User: The target is a bacterial DUF2087 domain-containing protein, with this sequence: MSELIDEFDGILRWPKKRSDKEIVVQWLSTKFDFDKKYSESEVNEIINQHHSFADIALLRRELISRKYMLRKDDGSQYWKIDQ

The starting antibody Fv, numbered sequentially along each chain, is: VH: EVQLVQSGAEVKKPGASVKVSCKASGYTFTDHGIYWVRQAPGQGLEWIGEIYPKSGISNFNEKFKSRATLTVDTSTSTAYLELSSLRSEDTAVYYCARLYKRAYWGQGTLVTVSS VL: DIQMTQSPSSLSASVGDRVTITCKASQNINFFLAWFQQKPGKAPKGLIRSASTLDSGVPSRFSGSGSGTDFTLTISSLQPEDFATYYCQQSFSYPLTFGQGTKVEIK

Computed backbone of the complex, before any changes:
């Protein structure tokens, strides 16, 4: 567990195990506020500060596909959901 | 190498505002968030909020959300905390910190609120 | 909000003693727990992150353990420079919260 996430440096690598992928993406979702709307660049900044392997697009896609966040089709606005 | 240098002590009256600065050096300022924490005399630590320097996005402890503003000036590598509608219970040492990799803290800024 | 409760609030110890401080979270925070040391008149200093990972430059007499809700900071052989107040802090969810502190004093 601690070899995957440092609480201040973020996700250290993209894990192979499916259950570990769920853990790291769920943890990343906690860095977003339910009451805010984000631009893609704002989402990217938050993701960038919470991982260390330089793959923002992967993590952004995972937040959407796992239903932690939604976005407009054109990517102009992101928001967190509780489902 | 990494340094966070804060502005000097302040004395304020109730109802006033204070703005504390935190100048960063020794790293690329826009790469890492800045945390703000305070400590009332003889008390523990209390998280105020954080700011992401590139976008200016801030997260706040709900306790401070209506009165606190976090900003940055990327041209001077400086973060700011402004706290308005001051009360005597806001008397505290205010710290900025960068916690990425290794924790670095500013030296603290004493804000005294008295009538 | 996640409440962090430290035990004890203070303790007296001699140089060379083994010191143990506990921190309990009001809910599961996995391993997202840091320890900070603070001396009077000084800013806090990071000791441990991720429950058990020593910050750079921190002596090996400091160790952390635990996960979930129960965490421990241990100083294996207390040194004169270790007399300070110690704080745990969770970073699992906002707002970030600290324990109330444990003061380690000279016996």
């Amino acid at each position: 567990m601690s070899e995957l996430i440092d609480e201040f440096d973020g996700i250290l690598r993209w894990p192979k195990k499916r259950s570990d992928k769920e853990i790291v993406v769920q943890w990343l979702s906690t860095k977003f506020d339910f009451d805010k709307k984000y631009s893609e660049s704002e989402v990217n900044e938050i993701i960038n500060q919470h991982h260390s392997f330089a793959d923002i697009a992967l993590l952004r896609r995972e937040l959407i596909s796992r239903k932690y966040m939604l976005r407009k089709d054109d990517g102009s606005q992101y928001w967190k959901i509780d489902q | 190498e990494v340094q966070l240098v804060q502005s000097g002590a302040e004395v304020k009256k109730p109802g006033a505002s204070v703005k504390v600065s935190c100048k960063a050096s020794g790293y690329t300022f826009t790469d890492h968030g800045i945390y703000w924490v305070r400590q009332a005399p003889g008390q523990g630590l209390e998280w105020i909020g954080e700011i992401y320097p590139k976008s200016g996005i801030s997260n706040f402890n709900e306790k401070f959300k209506s009165r606190a503003t976090l900003t940055v000036d990327t041209s001077t590598s400086t973060a700011y905390l402004e706290l308005s509608s001051l009360r005597s219970e806001d008397t505290a040492v205010y710290y900025c910190a960068r916690l990425y990799k290794r924790a670095y803290w500013g030296q603290g800024t004493l804000v005294t609120v008295s009538s | 909000d996640i409440q962090m409760t430290q035990s004890p609030s203070s303790l007296s110890a001699s140089v060379g003693d083994r010191v143990t401080i506990t921190c309990k979270a009001s809910q599961n925070i996995n391993f997202f727990l840091a320890w900070f040391q603070q001396k009077p008149g000084k800013a806090p200093k990071g000791l441990i992150r991720s429950a058990s990972t020593l910050d750079s430059g921190v002596p090996s007499r400091f160790s952390g353990s635990g996960s979930g809700t129960d965490f421990t900071l241990t100083i294996s052989s207390l040194q004169p420079e270790d007399f300070a107040t110690y704080y745990c802090q969770q970073s699992f969810s906002y707002p970030l919260t600290f324990g109330q502190g444990t003061k380690v004093e000279i016996k």

All structures and binding changes here are a computational model's predictions, not observations.

The first step is light-chain Tyr94 to Lys, in CDR-L3, where the tyrosine only grazes target Thr30 and Lys31. What is your verdict?

Reply: Neutral; predicted binding is flat, so the starting design remains the parent sequence. The lysine forms a salt bridge with target Asp33 and a hydrogen bond to the Lys31 backbone. Losses elsewhere, including CDR-H3 contacts with target Asp9, may cancel the gain.

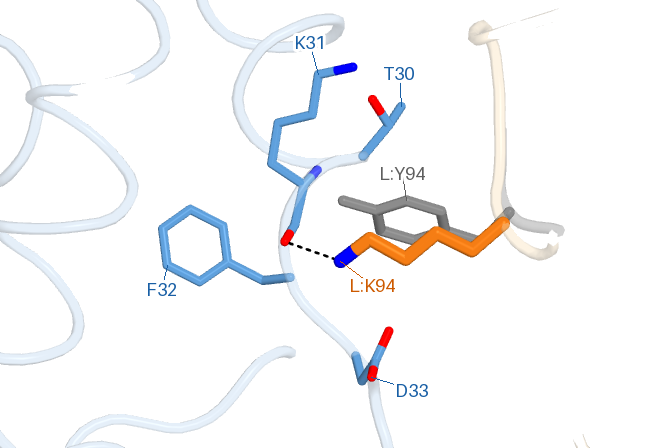
Light-chain Tyr94 to Lys near target Thr30, Lys31 and Asp33, with the old side chain gray, the new one orange and target residues blue. Dashes in these pictures mark polar contacts in a single prediction; the text follows the consensus of the predictions, so the two can differ.

User: Heavy-chain Leu99, in CDR-H3, rests against target Phe8. Does Leu99 to Ala raise, lower or preserve binding?

Reply: It is predicted to preserve it, and is not kept. Alanine hardly reaches Phe8, but heavy-chain Ala103 now packs there and heavy-chain Lys101 bonds to its backbone, which may compensate.

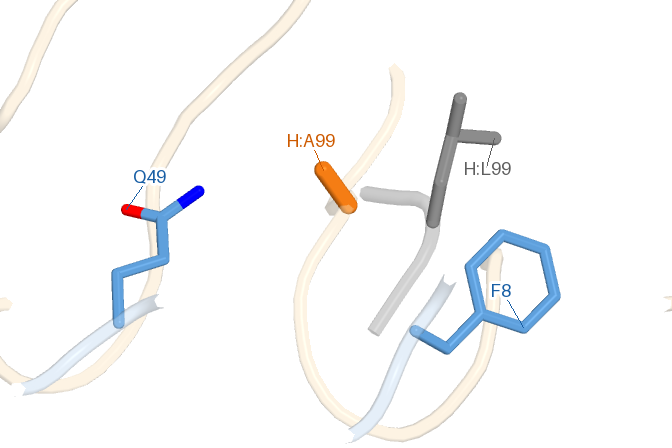
Heavy-chain Leu99 to Ala, with target Phe8 and Gln49.

User: Heavy-chain Tyr52, in CDR-H2, lies against target Glu45, Ile46, Gln49 and His50. Is Tyr52 to Glu a downgrade?

Reply: Yes, a large predicted downgrade, so Tyr52 stays. The model cannot place this variant reliably. Plausibly, losing a broad ring and putting a negative charge near target Glu45 both cost it.

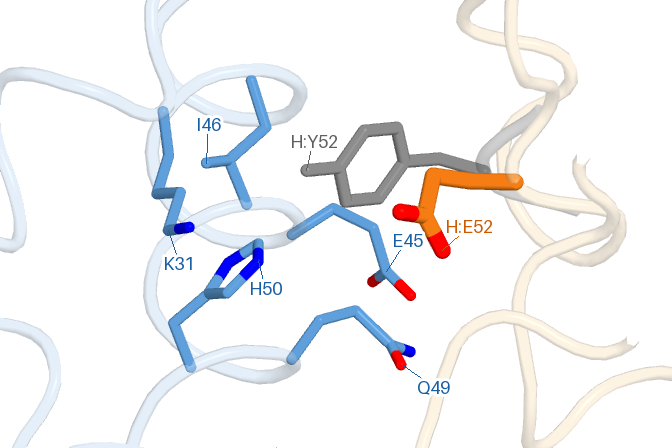
Heavy-chain Tyr52 to Glu, with target Glu45, Ile46, Gln49 and His50.

User: Heavy-chain Gly33, in CDR-H1, hydrogen-bonds to target Gln49 through its backbone. Would Gly33 to His strengthen the grip?

Reply: Yes, predicted binding strengthens, and this becomes the parent sequence. The pose shifts, with the histidine packing against and hydrogen-bonding to target Asp9 while also bonding to the Gln49 backbone. Heavy-chain His32 reaches Asp9 too, and heavy-chain Tyr35 bonds to the target Phe8 backbone. This network seems to outweigh heavy-chain Tyr52 losing most of its packing.

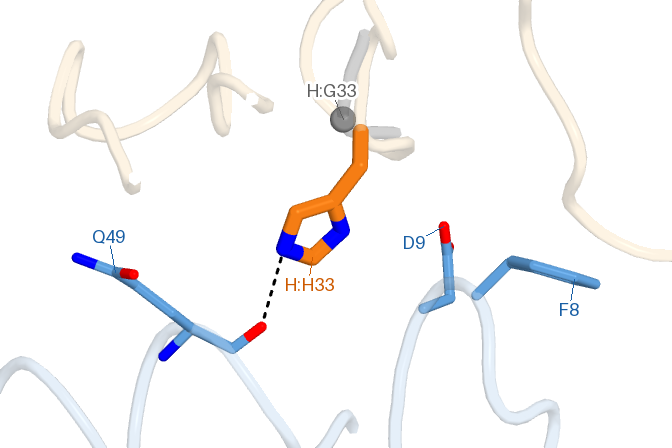
Heavy-chain Gly33 to His, with the old binder laid onto the new pose, beside target Phe8, Asp9 and Gln49.

User: Heavy-chain Ser55, in CDR-H2, now just brushes target Gln49. How would you judge Ser55 to Asn?

Reply: Neutral in the predictions, so serine stays. The asparagine hydrogen-bonds to Gln49, but heavy-chain Asn59 loses its own bond to that residue, so one partner apparently just replaces another.

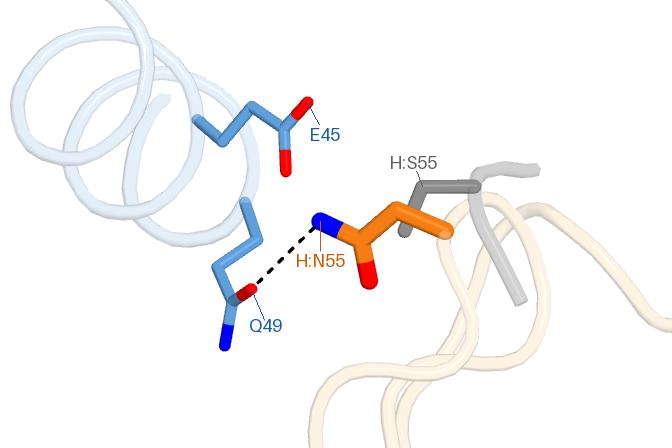
Heavy-chain Ser55 to Asn, with target Glu45 and Gln49.

User: Light-chain Ser93, in CDR-L3, sits against target Thr30. Indicate whether Ser93 to Thr raises, lowers or preserves binding.

Reply: It preserves predicted binding, and the parent sequence is unchanged. Threonine touches the same residue, and its extra methyl group seems to add little.

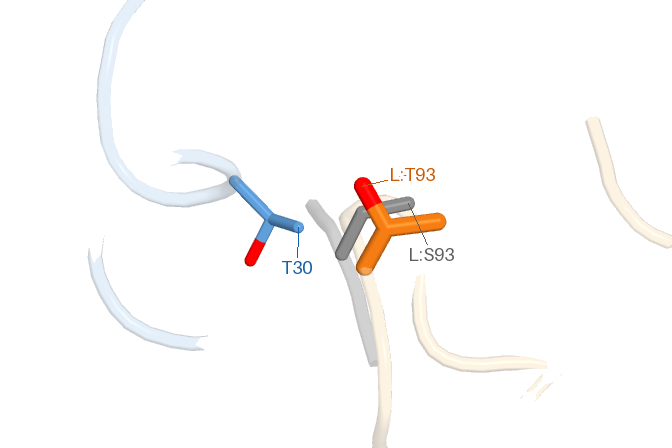
Light-chain Ser93 to Thr, with target Thr30.

User: Heavy-chain Asn59, in CDR-H2, hydrogen-bonds to target Gln49. Should Asn59 to Tyr be considered a downgrade?

Reply: No, a predicted upgrade, and it is carried forward. The tyrosine packs against target Lys31 and His50 and hydrogen-bonds to the Lys31 backbone, while heavy-chain Ser55 takes over the bond to Gln49. A long aromatic side chain probably bridges two target helices in a way asparagine cannot.

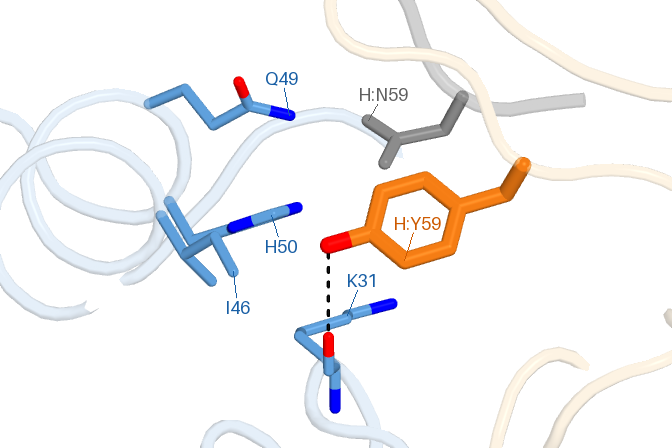
Heavy-chain Asn59 to Tyr, with target Lys31, Gln49 and His50.

User: Heavy-chain His33 packs against and hydrogen-bonds to target Asp9. Would His33 to Arg tighten the hold?

Reply: No, it weakens the modelled grip, so His33 stays. Arginine still touches Asp9, but its hydrogen bonds go to the backbone of target Phe8, Asp9 and Gln49, with no salt bridge. Heavy-chain His32 and light-chain Gln89 also lose packing. The compact ring probably fits this spot better than a long, flexible cation.

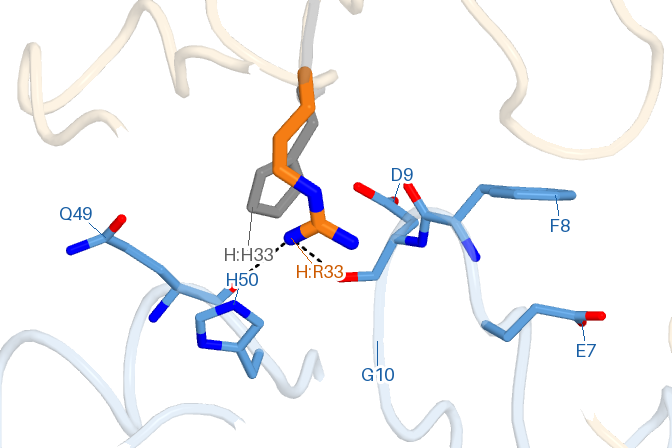
Heavy-chain His33 to Arg, with target Phe8, Asp9 and Gln49.

User: This step pairs heavy-chain Tyr52 to Ile with light-chain Asn30 to Thr, in CDR-L1. The tyrosine rests on target Gln49, and the asparagine hydrogen-bonds to target Gln26. What is the verdict?

Reply: Strongly unfavourable; predicted binding falls a long way, and neither is kept. Isoleucine still contacts Gln49, but threonine scarcely reaches Gln26, and light-chain Phe31 and Phe32 lose packing on target Ile5 and Ile23 respectively. A loosened CDR-L1 may contribute, though the blame cannot be assigned to either mutation.

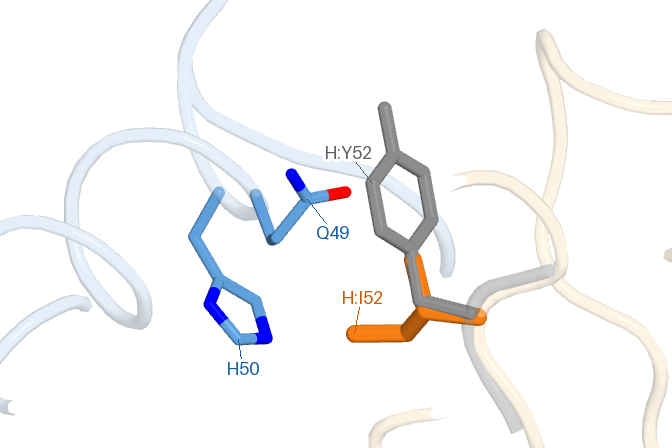
Heavy-chain Tyr52 to Ile, with target Gln49 and His50.

User: Heavy-chain Ile57 packs against target Glu45 and Gln49, while light-chain Leu33 grazes target Glu7. Do Ile57 to Gln and Leu33 to Tyr together raise, lower or preserve binding?

Reply: They lower it in the model, and both are dropped. The glutamine keeps only the Gln49 contact, the tyrosine bonds to Glu7 through its own backbone, and light-chain Ser91 leaves target Phe8. Lost packing may explain the decline, but the two effects are not separated.

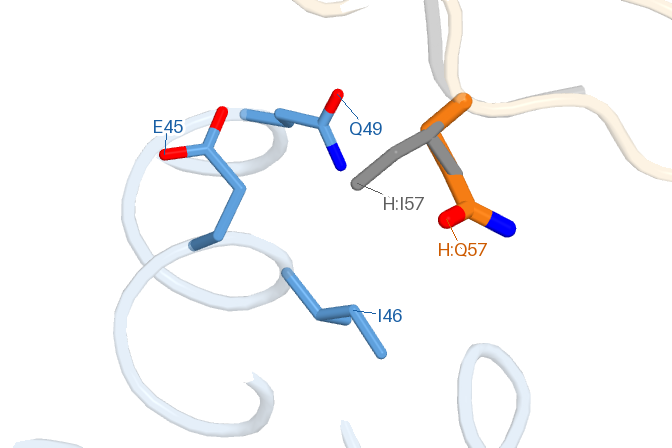
Heavy-chain Ile57 to Gln, with target Glu45, Ile46 and Gln49.

User: Light-chain Asn30 hydrogen-bonds to target Gln26, and light-chain Ser93 now has no stable contact with the target. Is Asn30 to His with Ser93 to Leu a downgrade?

Reply: No, it is a predicted upgrade, and both enter the parent sequence. The histidine keeps the Gln26 bond and adds packing on target Ile23. The leucine meets target Thr30, and light-chain Phe92 gains contact with target Trp27. Covering more of this helix probably helps, although neither mutation can take the credit alone.

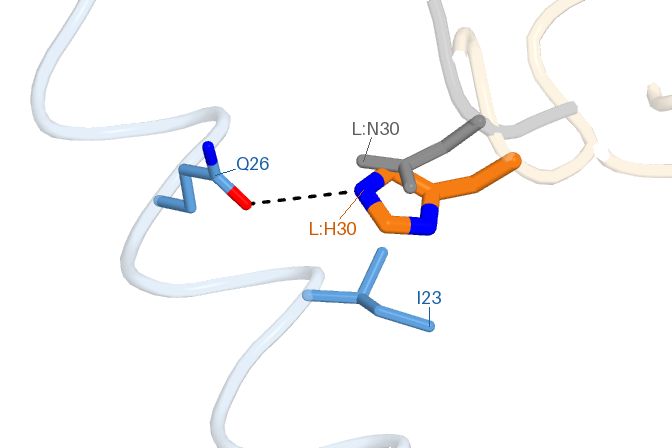
Light-chain Asn30 to His, with target Ile23 and Gln26.

User: Heavy-chain His33 holds target Asp9, and heavy-chain Tyr59 contacts target Lys31 and His50. Would His33 to Arg with Tyr59 to Asn strengthen the grip?

Reply: No, the predicted grip weakens, and the parent sequence stands. The arginine bonds to target His50 and the backbone of Asp9 and Gln49, but the asparagine barely meets Lys31. This agrees with the earlier single mutations, where each of these residues fared worse than the one it replaces here.

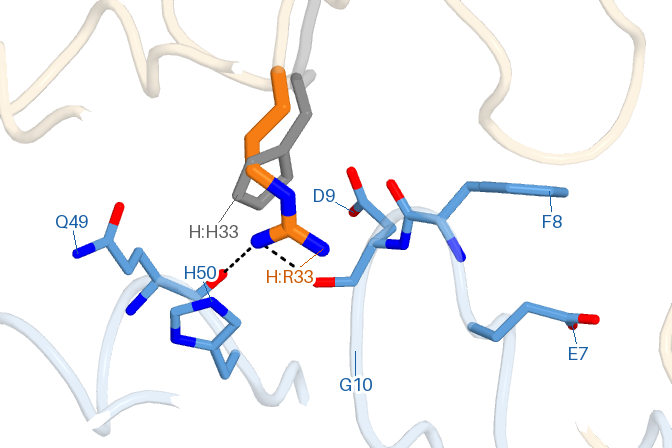
Heavy-chain His33 to Arg, with target Asp9, Gln49 and His50.

User: Light-chain Ser50, in CDR-L2, hydrogen-bonds to target Glu7 through both backbone and side chain. Light-chain Phe92 lies on target Gln26 and Trp27. What verdict would you give Ser50 to Tyr with Phe92 to Met?

Reply: Unfavourable; computed binding goes down, so neither is kept. The tyrosine packs on target Ser2 and Ile5 but retains only the backbone bond to Glu7, and light-chain Phe31 loses Ile5. The methionine keeps both old contacts and adds a backbone bond to target Thr30. Losing the serine's bond or the phenylalanine's ring could be responsible.

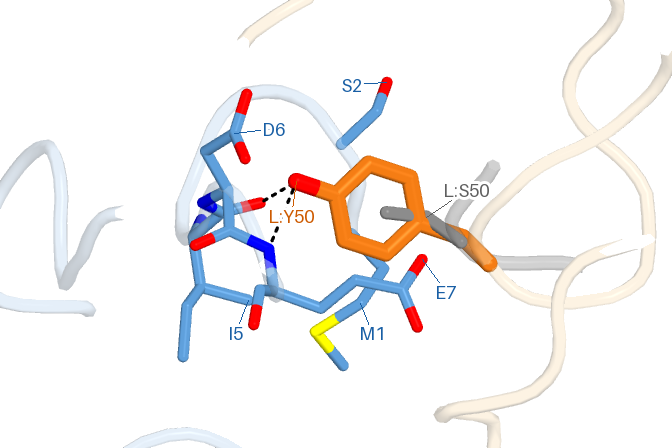
Light-chain Ser50 to Tyr, with target Ser2, Ile5 and Glu7.

User: From those same contacts, does light-chain Ser50 to Glu with Phe92 to Ile raise, lower or preserve binding?

Reply: It lowers predicted binding sharply, and both are discarded. No trustworthy pose emerges, so there are no contacts to read. Glutamate might be repelled by target Asp6 and Glu7, but the isoleucine could also contribute.

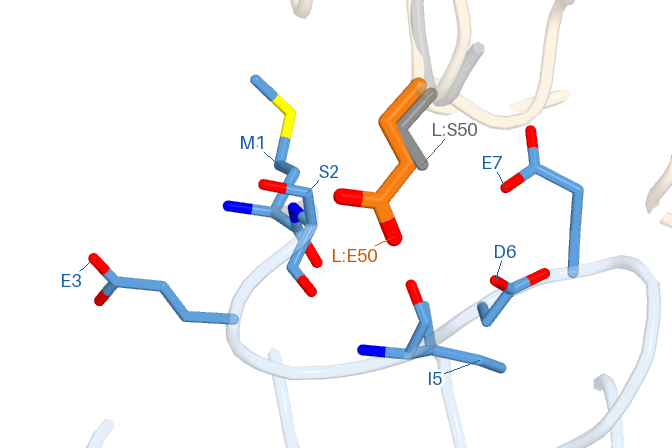
Light-chain Ser50 to Glu, with the variant laid onto the earlier design's pose, near target Ile5, Asp6 and Glu7.

User: Heavy-chain Tyr52 and Ile57 both rest on target Gln49. Is Tyr52 to Trp with Ile57 to Ser a downgrade?

Reply: No, essentially a lateral move in the predictions, and it is not adopted. The tryptophan still packs on Gln49, and the new serine hydrogen-bonds to it as heavy-chain Ser55 lets go. Keeping an aromatic ring and exchanging one bond for another may explain the balance.

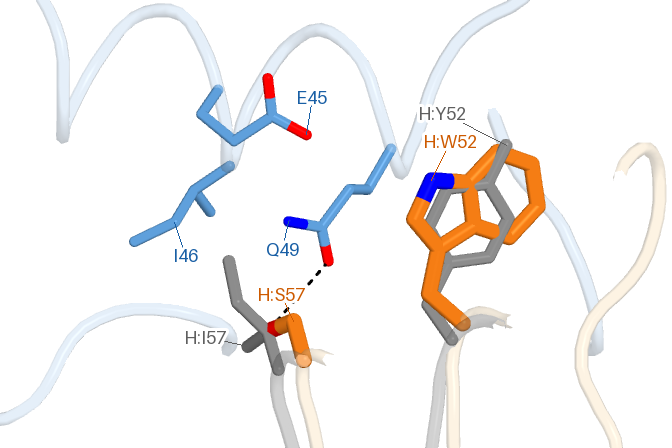
Heavy-chain Tyr52 to Trp and Ile57 to Ser, with target Glu45, Ile46 and Gln49.

User: Heavy-chain Tyr59 packs against target Lys31 and His50 and bonds to the Lys31 backbone. Would Tyr59 to Asp strengthen binding?

Reply: No, predicted binding weakens, so Tyr59 stays. Aspartate only skims target Gln49 and forms no salt bridge with Lys31, while light-chain Tyr94 loses its bond to that lysine. Like asparagine, it seems too short to replace the ring.

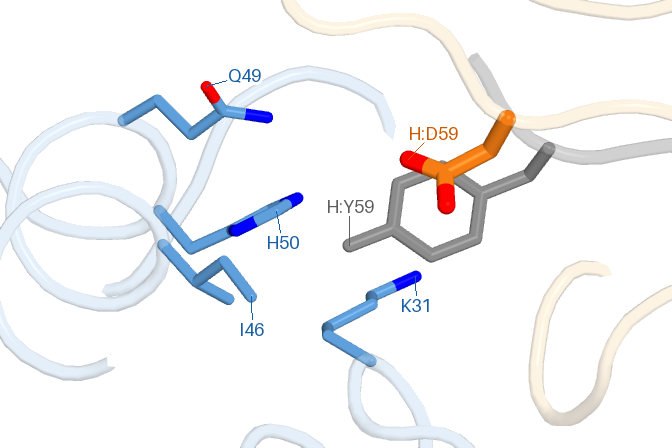
Heavy-chain Tyr59 to Asp, with target Lys31, Gln49 and His50.

User: Light-chain His30 packs against target Ile23 and hydrogen-bonds to target Gln26. What is your verdict on His30 to Asp?

Reply: Strongly unfavourable; predicted binding drops steeply, and His30 stays. Aspartate makes no lasting contact, the pose shifts, and heavy-chain Tyr52 and Ser55 lose target Gln49. Since the similarly sized asparagine could bond to Gln26, the negative charge is a likely cause.

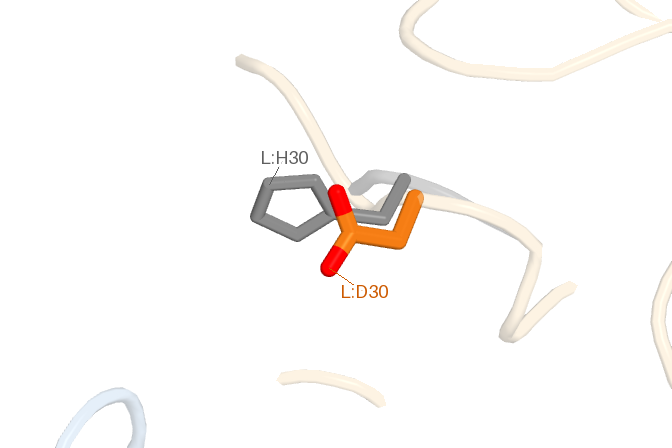
Light-chain His30 to Asp, with the old binder laid onto the new pose and no target residue close enough to be drawn.

User: Which design comes out best overall?

Reply: The one carrying heavy-chain Gly33 to His and Asn59 to Tyr, plus light-chain Asn30 to His and Ser93 to Leu. It is predicted to bind far better than the start, with a confidently modelled interface.

Its sequence is: VH: EVQLVQSGAEVKKPGASVKVSCKASGYTFTDHHIYWVRQAPGQGLEWIGEIYPKSGISYFNEKFKSRATLTVDTSTSTAYLELSSLRSEDTAVYYCARLYKRAYWGQGTLVTVSS VL: DIQMTQSPSSLSASVGDRVTITCKASQNIHFFLAWFQQKPGKAPKGLIRSASTLDSGVPSRFSGSGSGTDFTLTISSLQPEDFATYYCQQSFLYPLTFGQGTKVEIK

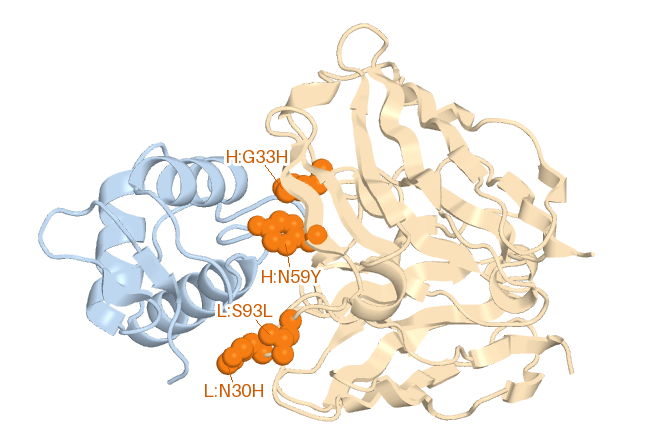
The whole final complex, with the target pale blue, the binder pale orange and side chains that differ from the start as orange spheres.

User: What does this target want from a binder?

Reply: The predictions favor a close fit around the target's Asp6 to Asp9 loop. Heavy-chain His32 and His33 hold Asp9, while light-chain Arg49 forms a salt bridge with Asp6 and light-chain Ser50 hydrogen-bonds to Glu7. Target Phe8 is surrounded by several residues, including heavy-chain Tyr35 and Leu99, though that leucine can shrink at little predicted cost.

On the helices, they favor rings that pack and, where possible, also hydrogen-bond: heavy-chain Tyr59 at target Lys31 and His50, an aromatic at heavy-chain 52 beside target Gln49, and light-chain His30 at target Ile23 and Gln26. Light-chain Phe31, Phe32, Phe92 and Leu93 supply nonpolar cover across target Ile5, Ile23, Trp27 and Thr30.

They disfavor acidic residues at heavy-chain 52 and 59 and light-chain 30, and possibly light-chain 50, which changes only in paired mutations. Arginine at heavy-chain 33 also does worse than histidine, despite the nearby aspartate. A new hydrogen bond or salt bridge brings little predicted gain when other contacts are given up for it.